Substitutions in a minibinder against very short patch repair endonuclease

The starting design is a 63-residue minibinder with two helices joined by a loop, and it has no reliably predicted placement on its target, the very short patch repair endonuclease from Pseudomonadota. All structures and outcomes here come from computer prediction rather than measurement, so real binding may differ.

Target sequence: SVEIYALPGSLLSGNQHQVVKAAVDPDRSYNMSRIRGKDTKPELKMRRALHALGLRFRLHRRDLPGTPDIVLPRWNAVIDIRGCFWHRHAGCRYATMPSSNVTFWKTKFTSNVTRDNRTSESLDKLGWRVAILWECSIRREGENRIAHRLLEWLANGTSHIEI

Starting binder sequence: DLEIIERKLRNLAKRISDAKKEAKTDPNADSARGKLVRRLFMKNAPIELRQIIKELKEELKKQ

This is the structural model for those sequences.
């Protein structure tokens, strides 16, 4: 996992080290931008917004099921940001079904959804509070409003939220 | 299970203790934002404790 430290004058600054997850497998090269991006634009927006509210967090802890995107140890909470297409956000216009390679995509989507469910269950059994955050919600409401909703949820003590 | 409930209590106590230590050692803890977040965490802690008490009561009913 990657730890990001808030230093005076900078949140995400510091030398970026290129963690190359090269997709040498031909099947994975067709979606290189999605494969490479642990720090995707929605993740960066949410990290900035949460930091602006005074929250402290760690990124991608390897010791937690599913390596959640954002971990808030003070609150015993994790935030998992999900792309609607990849994680099959129910009823979402962005969760389209590709018209070619249908068997491949159905298998991939089923695997992702199964893994998501197991990950959430495992985190819950370990006592972690889990926030699931769909990317379409970030687009619709904006990261600052979402961050305030997350802070309110953190302060209210409930174990789960899905935004 | 009583062991799980005990673990949750220890974890909460540790997080309260850590928040107290951060107020003394983290330069960002003295900012207005840091103070606000600490107050919100302290508001949350009793709510979390109430949930743990609820879980303990349910476990004891199984005896």
């Amino acid at each position: 996992s990657v730890e990001i430290y808030a230093l005076p004058g900078s949140l995400l600054s510091g030398n970026q080290h290129q963690v190359v997850k090269a997709a040498v497998d031909p099947d994975r090269s067709y979606n290189m931008s999605r494969i490479r991006g642990k720090d995707t634009k929605p993740e960066l927006k949410m990290r900035r917004a949460l930091h602006a509210l005074g929250l402290r967090f760690r990124l991608h802890r390897r010791d937690l099921p599913g390596t959640p995107d954002i971990v808030l140890p003070r609150w015993n909470a994790v935030i998992d940001i999900r792309g609607c297409f990849w994680h099959r956000h129910a009823g979402c216009r962005y969760a389209t079904m590709p018209s070619s390679n249908v068997t491949f995509w159905k298998t991939k989507f089923t695997s992702n959804v199964t893994r998501d469910n197991r990950t959430s269950e495992s985190l819950d059994k370990l006592g972690w509070r889990v926030a699931i955050l769909w990317e379409c919600s970030i687009r619709r409401e904006g990261e600052n409003r979402i961050a305030h909703r997350l802070l309110e949820w953190l302060a209210n003590g409930t174990s789960h939220i899905e935004i | 299970d009583l062991e799980i409930i005990e673990r949750k209590l220890r974890n909460l106590a540790k997080r309260i203790s850590d928040a107290k230590k951060e107020a003394k050692t983290d330069p960002n803890a003295d900012s207005a934002r840091g103070k606000l977040v600490r107050r919100l965490f302290m508001k949350n802690a009793p709510i979390e404790l109430r949930q743990i008490i609820k879980e303990l009561k349910e476990e004891l009913k199984k005896q």

Each mutant is made from the running best, initially the starting design, and compared with it. Substitutions are always in the binder.

1. Arg15Val replaces a long, charged side chain in the first helix, which has no dependable contacts yet, with a short, branched one. The mutant is predicted to bind more weakly and is dropped. Its placement is also uncertain, so contacts cannot explain the loss.

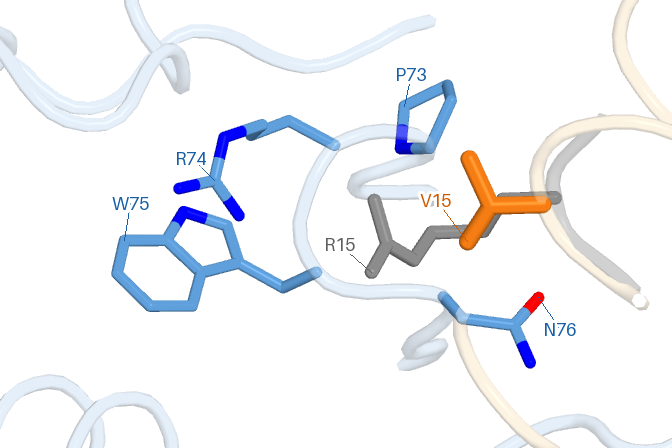
Arg15Val near target Pro73, Arg74, Trp75 and Asn76, with the old binder overlaid on the new pose and the old side chain gray, the new one orange and target residues blue. Each close-up shows one of several predicted models, with close polar atoms joined by dashes; the text counts only contacts that most of the models share.

2. Asn44Arg changes a second-helix residue, again without assignable contacts. This mutant is predicted to bind far more tightly and becomes the running best. Arg44 lies against target Trp75 and Ala155 and hydrogen-bonds to the backbone of target Gly157. Arginine's reach and hydrogen-bond donors probably anchor the binder, outweighing the positive charge of target Arg129 nearby.

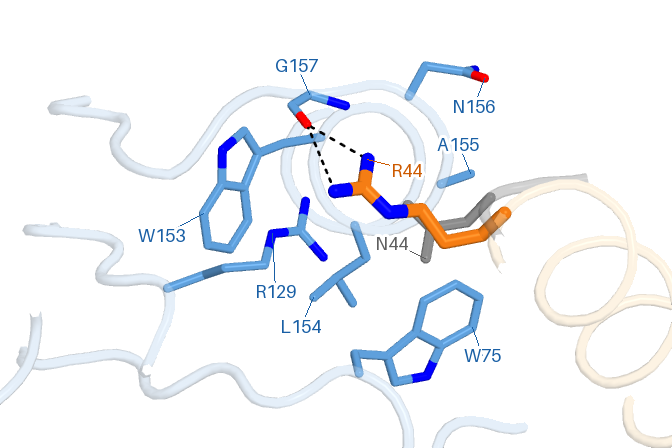
Asn44Arg with target Trp75, Arg129 and Trp153 through Gly157.

3. Arg7Glu+Asn11Asp+Leu40Asp adds acids to both helices. Arg7 has no lasting contact, Asn11 grazes target Asn76, and Leu40 rests on target Leu151 and Ala155. Predicted binding is much weaker, and the set is discarded. The binder loses its defined placement, plausibly because Asp40 brings charge to a nonpolar patch, though the other substitutions may contribute.

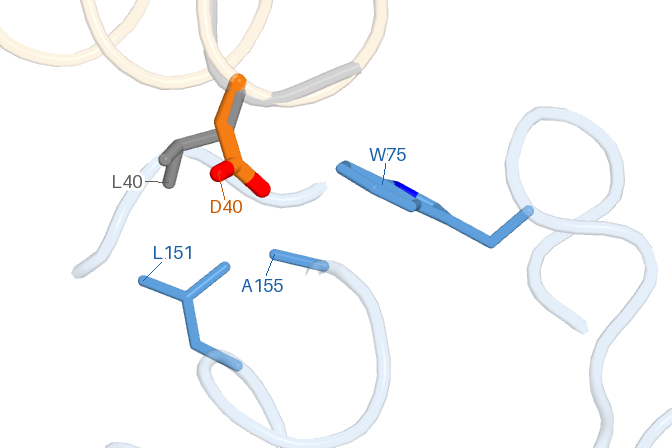
Leu40Asp, overlaid on the earlier pose, with target Trp75, Leu151 and Ala155.

4. In Ala19Gly+Leu40Arg+Phe41Glu, the outgoing Ala19 sits against target Arg74, Leu40 against target Leu151 and Ala155, and Phe41 against target Arg74 and Trp75. The result is predicted to bind far more weakly and is not kept. No clear binding orientation remains. Charging two hydrophobic contact residues is a likely cause, and glycine may also loosen the first helix.

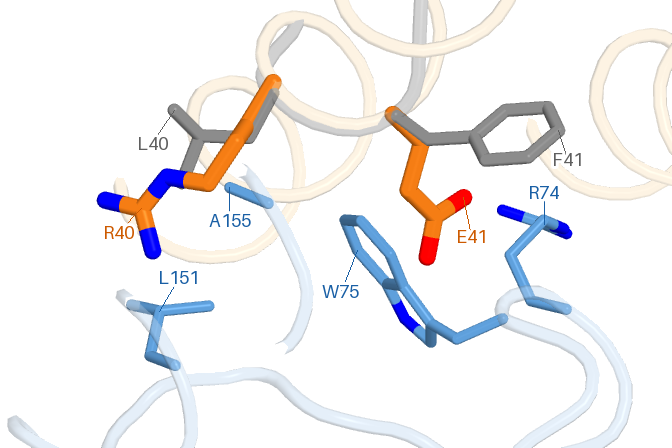
Phe41Glu and Leu40Arg, overlaid on the earlier pose, with target Arg74, Trp75, Leu151 and Ala155.

5. Glu48Leu makes a second-helix residue with no consistent target contact hydrophobic. Predicted binding weakens sharply, so Glu48 stays. The mutant cannot be placed reliably, and the old contacts offer no explanation.

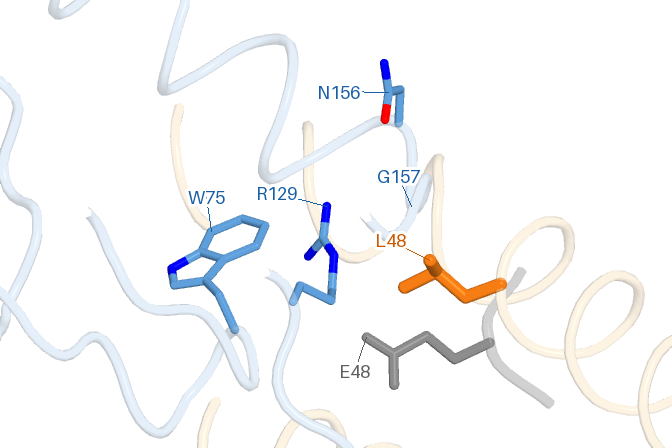
Glu48Leu with target Trp75, Arg129, Asn156 and Gly157.

6. Ile47Phe enlarges the neighboring residue, which also lacks a regular partner on the target. The mutant is predicted to bind about as tightly, and Ile47 is retained. Phe47 only brushes target Gly157, probably burying too little surface to matter.

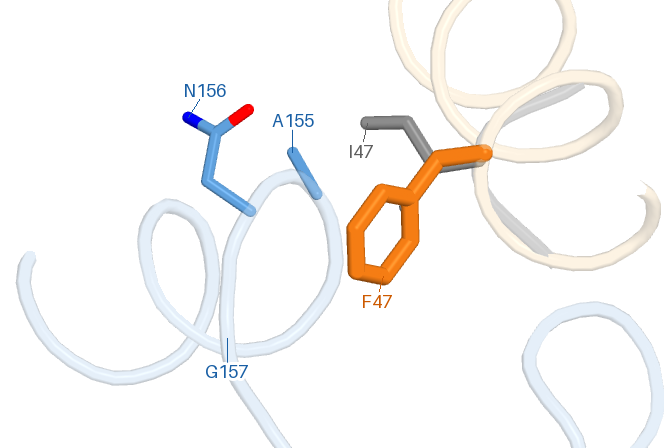
Ile47Phe beside target Ala155, Asn156 and Gly157.

7. Arg7Lys+Gly34Ser+Leu36Arg alters one first-helix and two second-helix residues, none in sustained contact with the target. The combination is predicted to bind more tightly and is carried forward. Ser34 lightly touches target Gly54, Arg36 grazes target Leu151, and Lys7 stays unengaged. Binder Arg33 now rests on target Gly54 and binder Arg44 gains a hydrogen bond to the backbone of target Ala155, while binder Val37 leaves target Leu55. The second helix may be better seated, but no single substitution can take the credit.

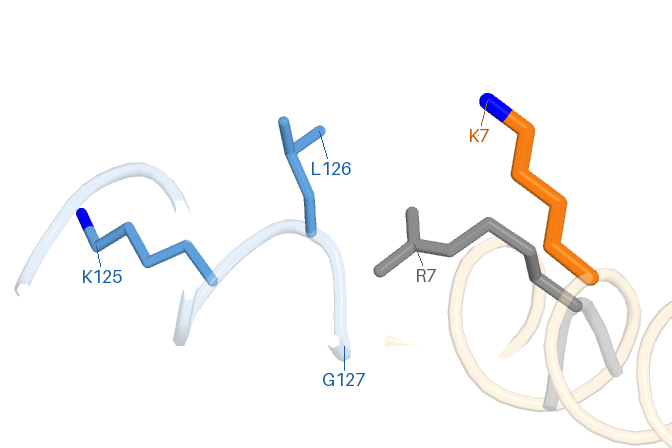
Arg7Lys with target Lys125, Leu126 and Gly127.

8. Asn11Asp+Asp26His+Arg33Leu spans both helices and the loop. Asn11 skims target Asn76, Asp26 forms a salt bridge with target Arg56, and Arg33 lies along target Ala52, Leu53 and Gly54, hydrogen-bonding to the Ala52 backbone. The mutant is predicted to bind much more weakly and is dropped. Asp11 and His26 make no lasting contacts, Leu33 keeps only target Leu53, and binder Arg44 loses its hydrogen bond to the backbone of target Leu154. The combined loss of polar contacts may be responsible, although Asn11Asp, shared with mutant 3, is also a suspect.

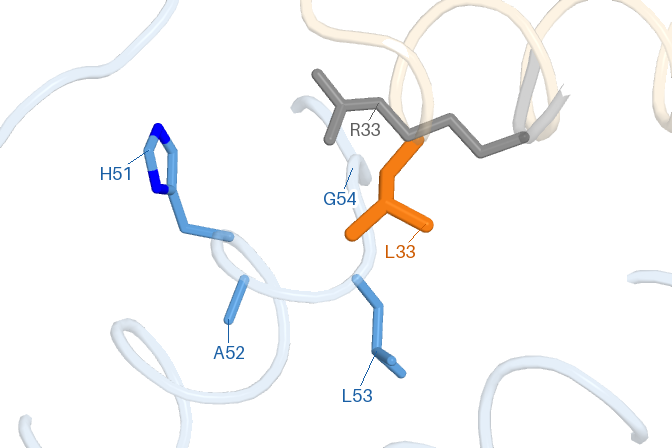
Arg33Leu beside target His51, Ala52, Leu53 and Gly54.

9. Glu48Tyr puts an aromatic ring where glutamate now just reaches target Arg129. Predicted binding is essentially unchanged, and the running best keeps Glu48. Tyr48 meets target Trp75, Ala155 and Gly157 and hydrogen-bonds to the backbones of target Leu154 and Ala155, while binder Val37 and Leu40 also gain contact with target Trp75. However, binder Arg44 comes off that tryptophan, and target Arg56 loses its packing with binder Glu22 and its salt bridge with binder Asp26. Gains and losses seem to cancel.

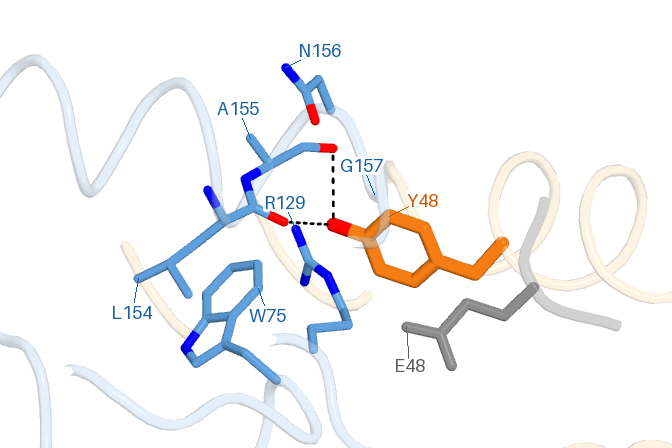
Glu48Tyr with target Trp75, Arg129 and Leu154 through Gly157.

10. Ala19Asn+Asn28Thr+Phe41Leu replaces the alanine against target Arg74, a loop asparagine grazing target Arg56, and the ring against target Arg74 and Trp75. The mutant is predicted to bind more weakly and is set aside. Leu41 keeps both partners and binder Asp18 gains contact with target Arg74, but Asn19 hardly reaches that arginine and Thr28 is disengaged. Binder Arg44 loses its hydrogen bonds to target Leu154 and Ala155, suggesting that altered side-chain shapes disturb the fit farther along the helix.

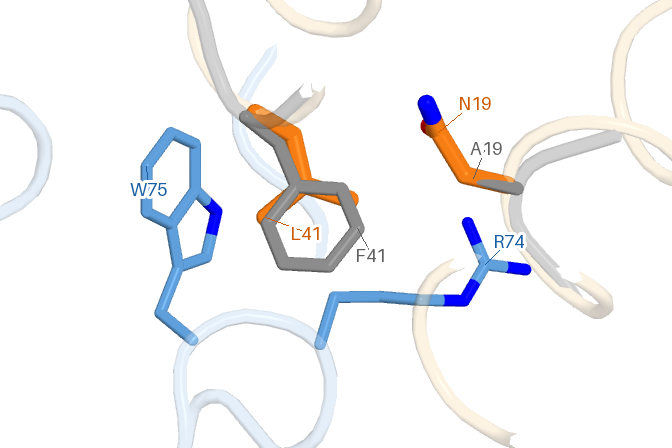
Phe41Leu and Ala19Asn with target Arg74 and Trp75.

11. Arg15Met+Arg36Met+Phe41Met introduces three methionines. Arg15 lies against target Arg74 and Asn76 and hydrogen-bonds to the Arg74 backbone, Arg36 brushes target Leu151, and Phe41 covers target Arg74 and Trp75. A large drop in predicted binding rules the mutant out. Met36 settles on target Leu151 and Met41 keeps the ring's partners, but Met15 only skims target Arg74. The binder shifts, its N-terminal end reaching target Leu126 and Gly127 while its Ala19, Glu22 and Asp26 lose contacts. Methionine's inability to replace the Arg15 hydrogen bond may contribute.

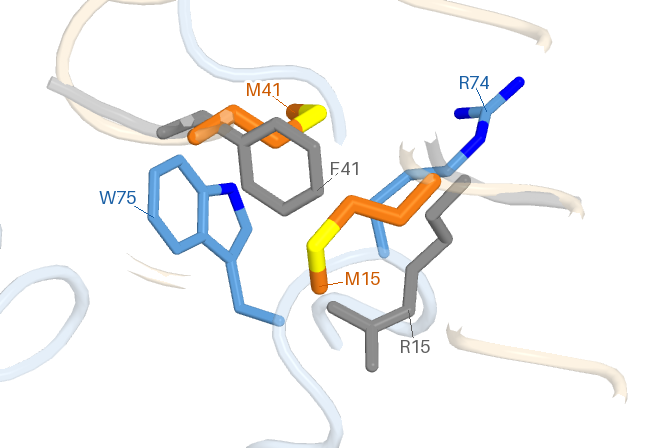
Arg15Met and Phe41Met with target Arg74 and Trp75, the old binder overlaid on the new pose.

12. Lys61Gln removes a charge near the binder's C-terminus, where lysine has no persistent target contact. Predicted affinity stays about level, and Lys61 remains. Glutamine finds no partner either, as expected for a position outside the interface.

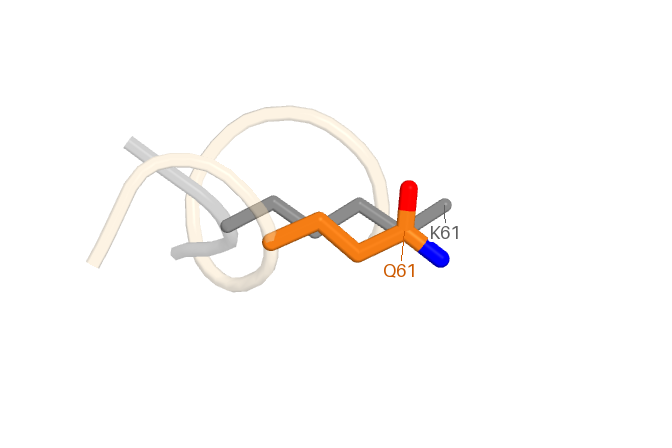
Lys61Gln, with no target residue near enough to show.

13. In Asn11Leu+Asn28Asp+Leu40Val, the two asparagines lightly touch target Asn76 and Arg56, respectively, and Leu40 sits on target Leu151 and Ala155. This mutant is predicted to bind more weakly and is not adopted. Leu11 and Asp28 make no regular contacts, Val40 trades target Leu151 for Trp75, and binder Arg44 loses its hydrogen bond to target Leu154. Despite new contacts from binder Arg15 and Arg33, the shorter valine may fill the patch less well, though its effect is not isolated.

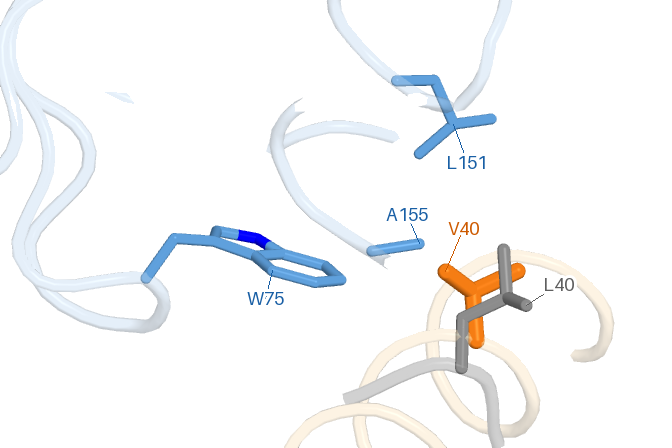
Leu40Val with target Trp75, Leu151 and Ala155.

14. Lys8Arg preserves the charge at a first-helix position with no stable contact. The mutant is predicted to bind much as before, so Lys8 stays. Arg8 does not engage the target either, which probably explains the indifference.

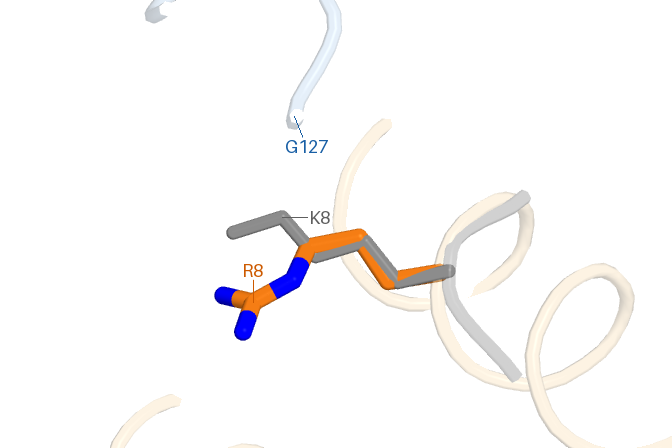
Lys8Arg near target Gly127.

15. Lys8His+Arg33Gln+Arg36His replaces the unengaged Lys8, the arginine lying along target Ala52 through Gly54, and the arginine grazing target Leu151. Predicted binding hardly moves, and the running best stands. Neither histidine holds a contact, Gln33 rests only on target Leu53, and binder Val37 regains target Leu55. The hydrogen bond from Arg33 to target Ala52 thus appears dispensable.

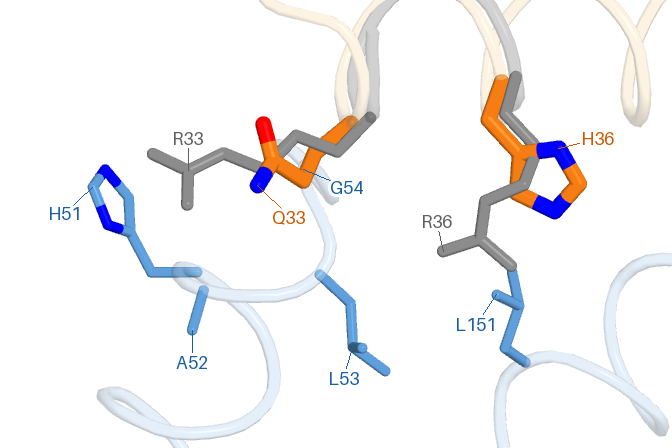
Arg33Gln and Arg36His with target His51 through Gly54 and Leu151.

16. Lys14Asp+Thr25Glu+Arg33Ala makes two noncontacting first-helix positions acidic and trims the arginine along target Ala52 through Gly54. Predicted to bind more tightly, this mutant becomes the running best. Ala33 just touches that stretch, and neither new acid holds a contact, but binder Asp18 gains a salt bridge with target Arg74 and binder Val37 meets target Leu55. A less positive binder may suit this arginine-rich site, although the three effects cannot be separated.

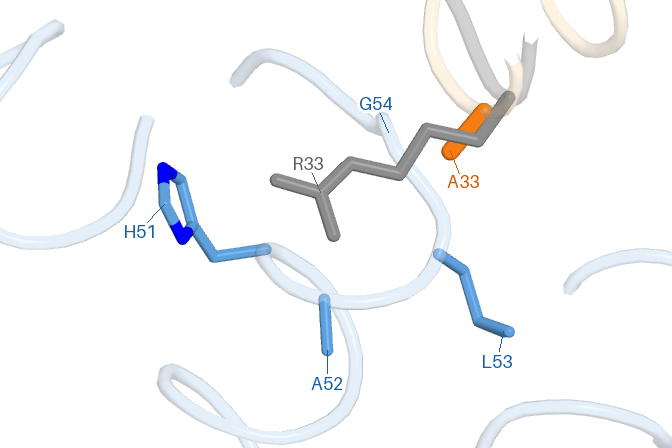
Arg33Ala beside target His51, Ala52, Leu53 and Gly54.

17. Arg15Met+Ala33Asp+Leu40Asn changes the arginine on target Arg74 and Asn76, the alanine skimming target Ala52 through Gly54, and the leucine on target Leu151 and Ala155. The mutant is predicted to bind far more weakly and is discarded. It has no dependable placement. Removing a hydrogen-bond donor and a hydrophobic contact together is a plausible cause, and Asp33 may add a penalty near target backbone carbonyls.

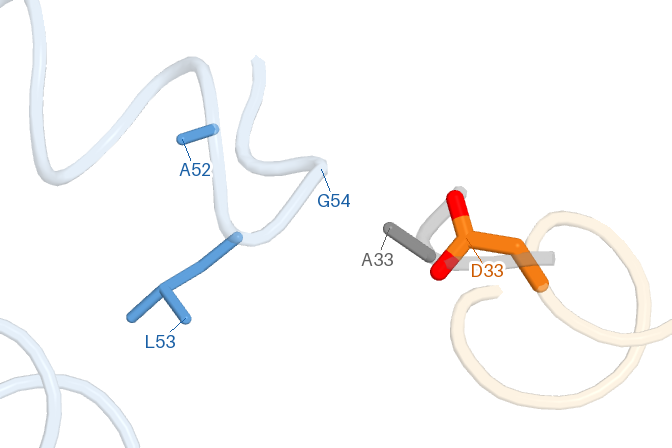
Ala33Asp, overlaid on the earlier pose, with target Ala52, Leu53 and Gly54.

18. Glu22Met+Asn28Asp+Arg36Lys moves a negative charge from the first helix to the loop. Glu22 forms salt bridges with target Arg56 and Arg74, Asn28 now has no regular contact, and Arg36 brushes target Leu53. Binding is predicted to be weaker, so the set is not kept. Met22 only grazes target Arg74, Asp28 pairs with target Arg56, and Lys36 skims target Leu151. The loop salt bridge probably cannot replace a glutamate that reaches both arginines.

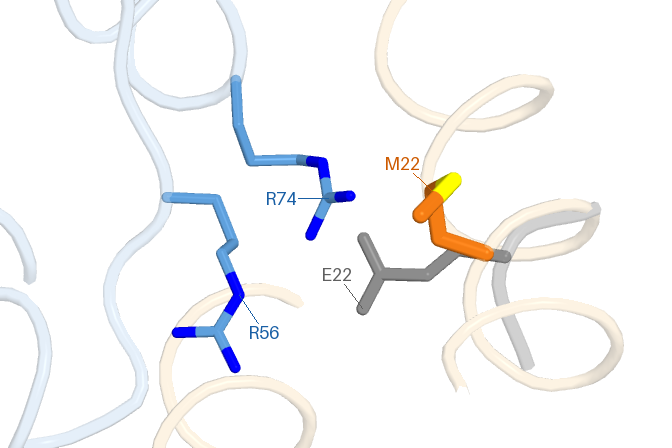
Glu22Met with target Arg56 and Arg74.

The best design overall is mutant 16, which carries Arg7Lys+Lys14Asp+Thr25Glu+Arg33Ala+Gly34Ser+Leu36Arg+Asn44Arg. It has a confidently modelled interface and is predicted to bind far more tightly than the starting design.

Final binder sequence: DLEIIEKKLRNLADRISDAKKEAKEDPNADSAASKRVRRLFMKRAPIELRQIIKELKEELKKQ

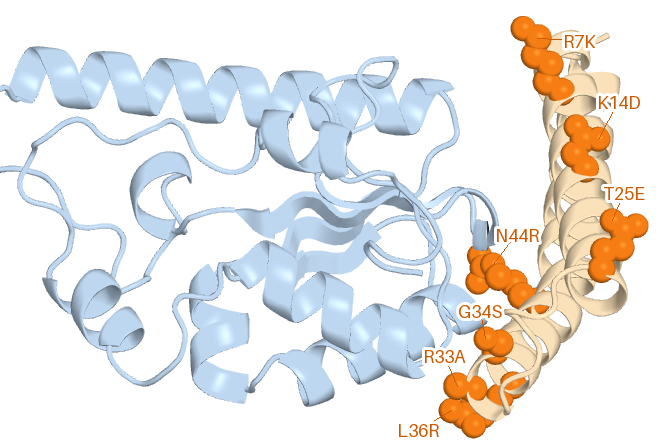
The whole final complex, with the target pale blue, the binder pale orange and side chains that differ from the start as orange spheres.

Against this target, the predictions favor arginine at binder position 44, the only substitution that improves predicted binding when made alone. It lies on target Trp75 and Ala155 and hydrogen-bonds to the backbones of target Leu154, Ala155 and Gly157. Beside it they favor a hydrophobic face on the second helix: Val37 on target Gly54, Leu55, Trp75 and Leu151, Leu40 on target Leu151 and Ala155, and Phe41 on target Arg74 and Trp75.

On the first helix, the favored arrangement surrounds target Arg74. Binder Arg15 hydrogen-bonds to its backbone, a small Ala19 fits against it, and acidic Asp18 and Glu22 pair with its charge, Glu22 also reaching target Arg56. Binder positions 8, 47 and 61 tolerate the changes tried, and position 33 does not appear to need a long side chain.

The predictions argue against leucine at binder position 48. With less certainty, since these changes come in combinations, they also disfavor charged, polar or smaller replacements for Leu40 and Phe41, aspartate at position 11, and giving up Arg15, Ala19 or Glu22.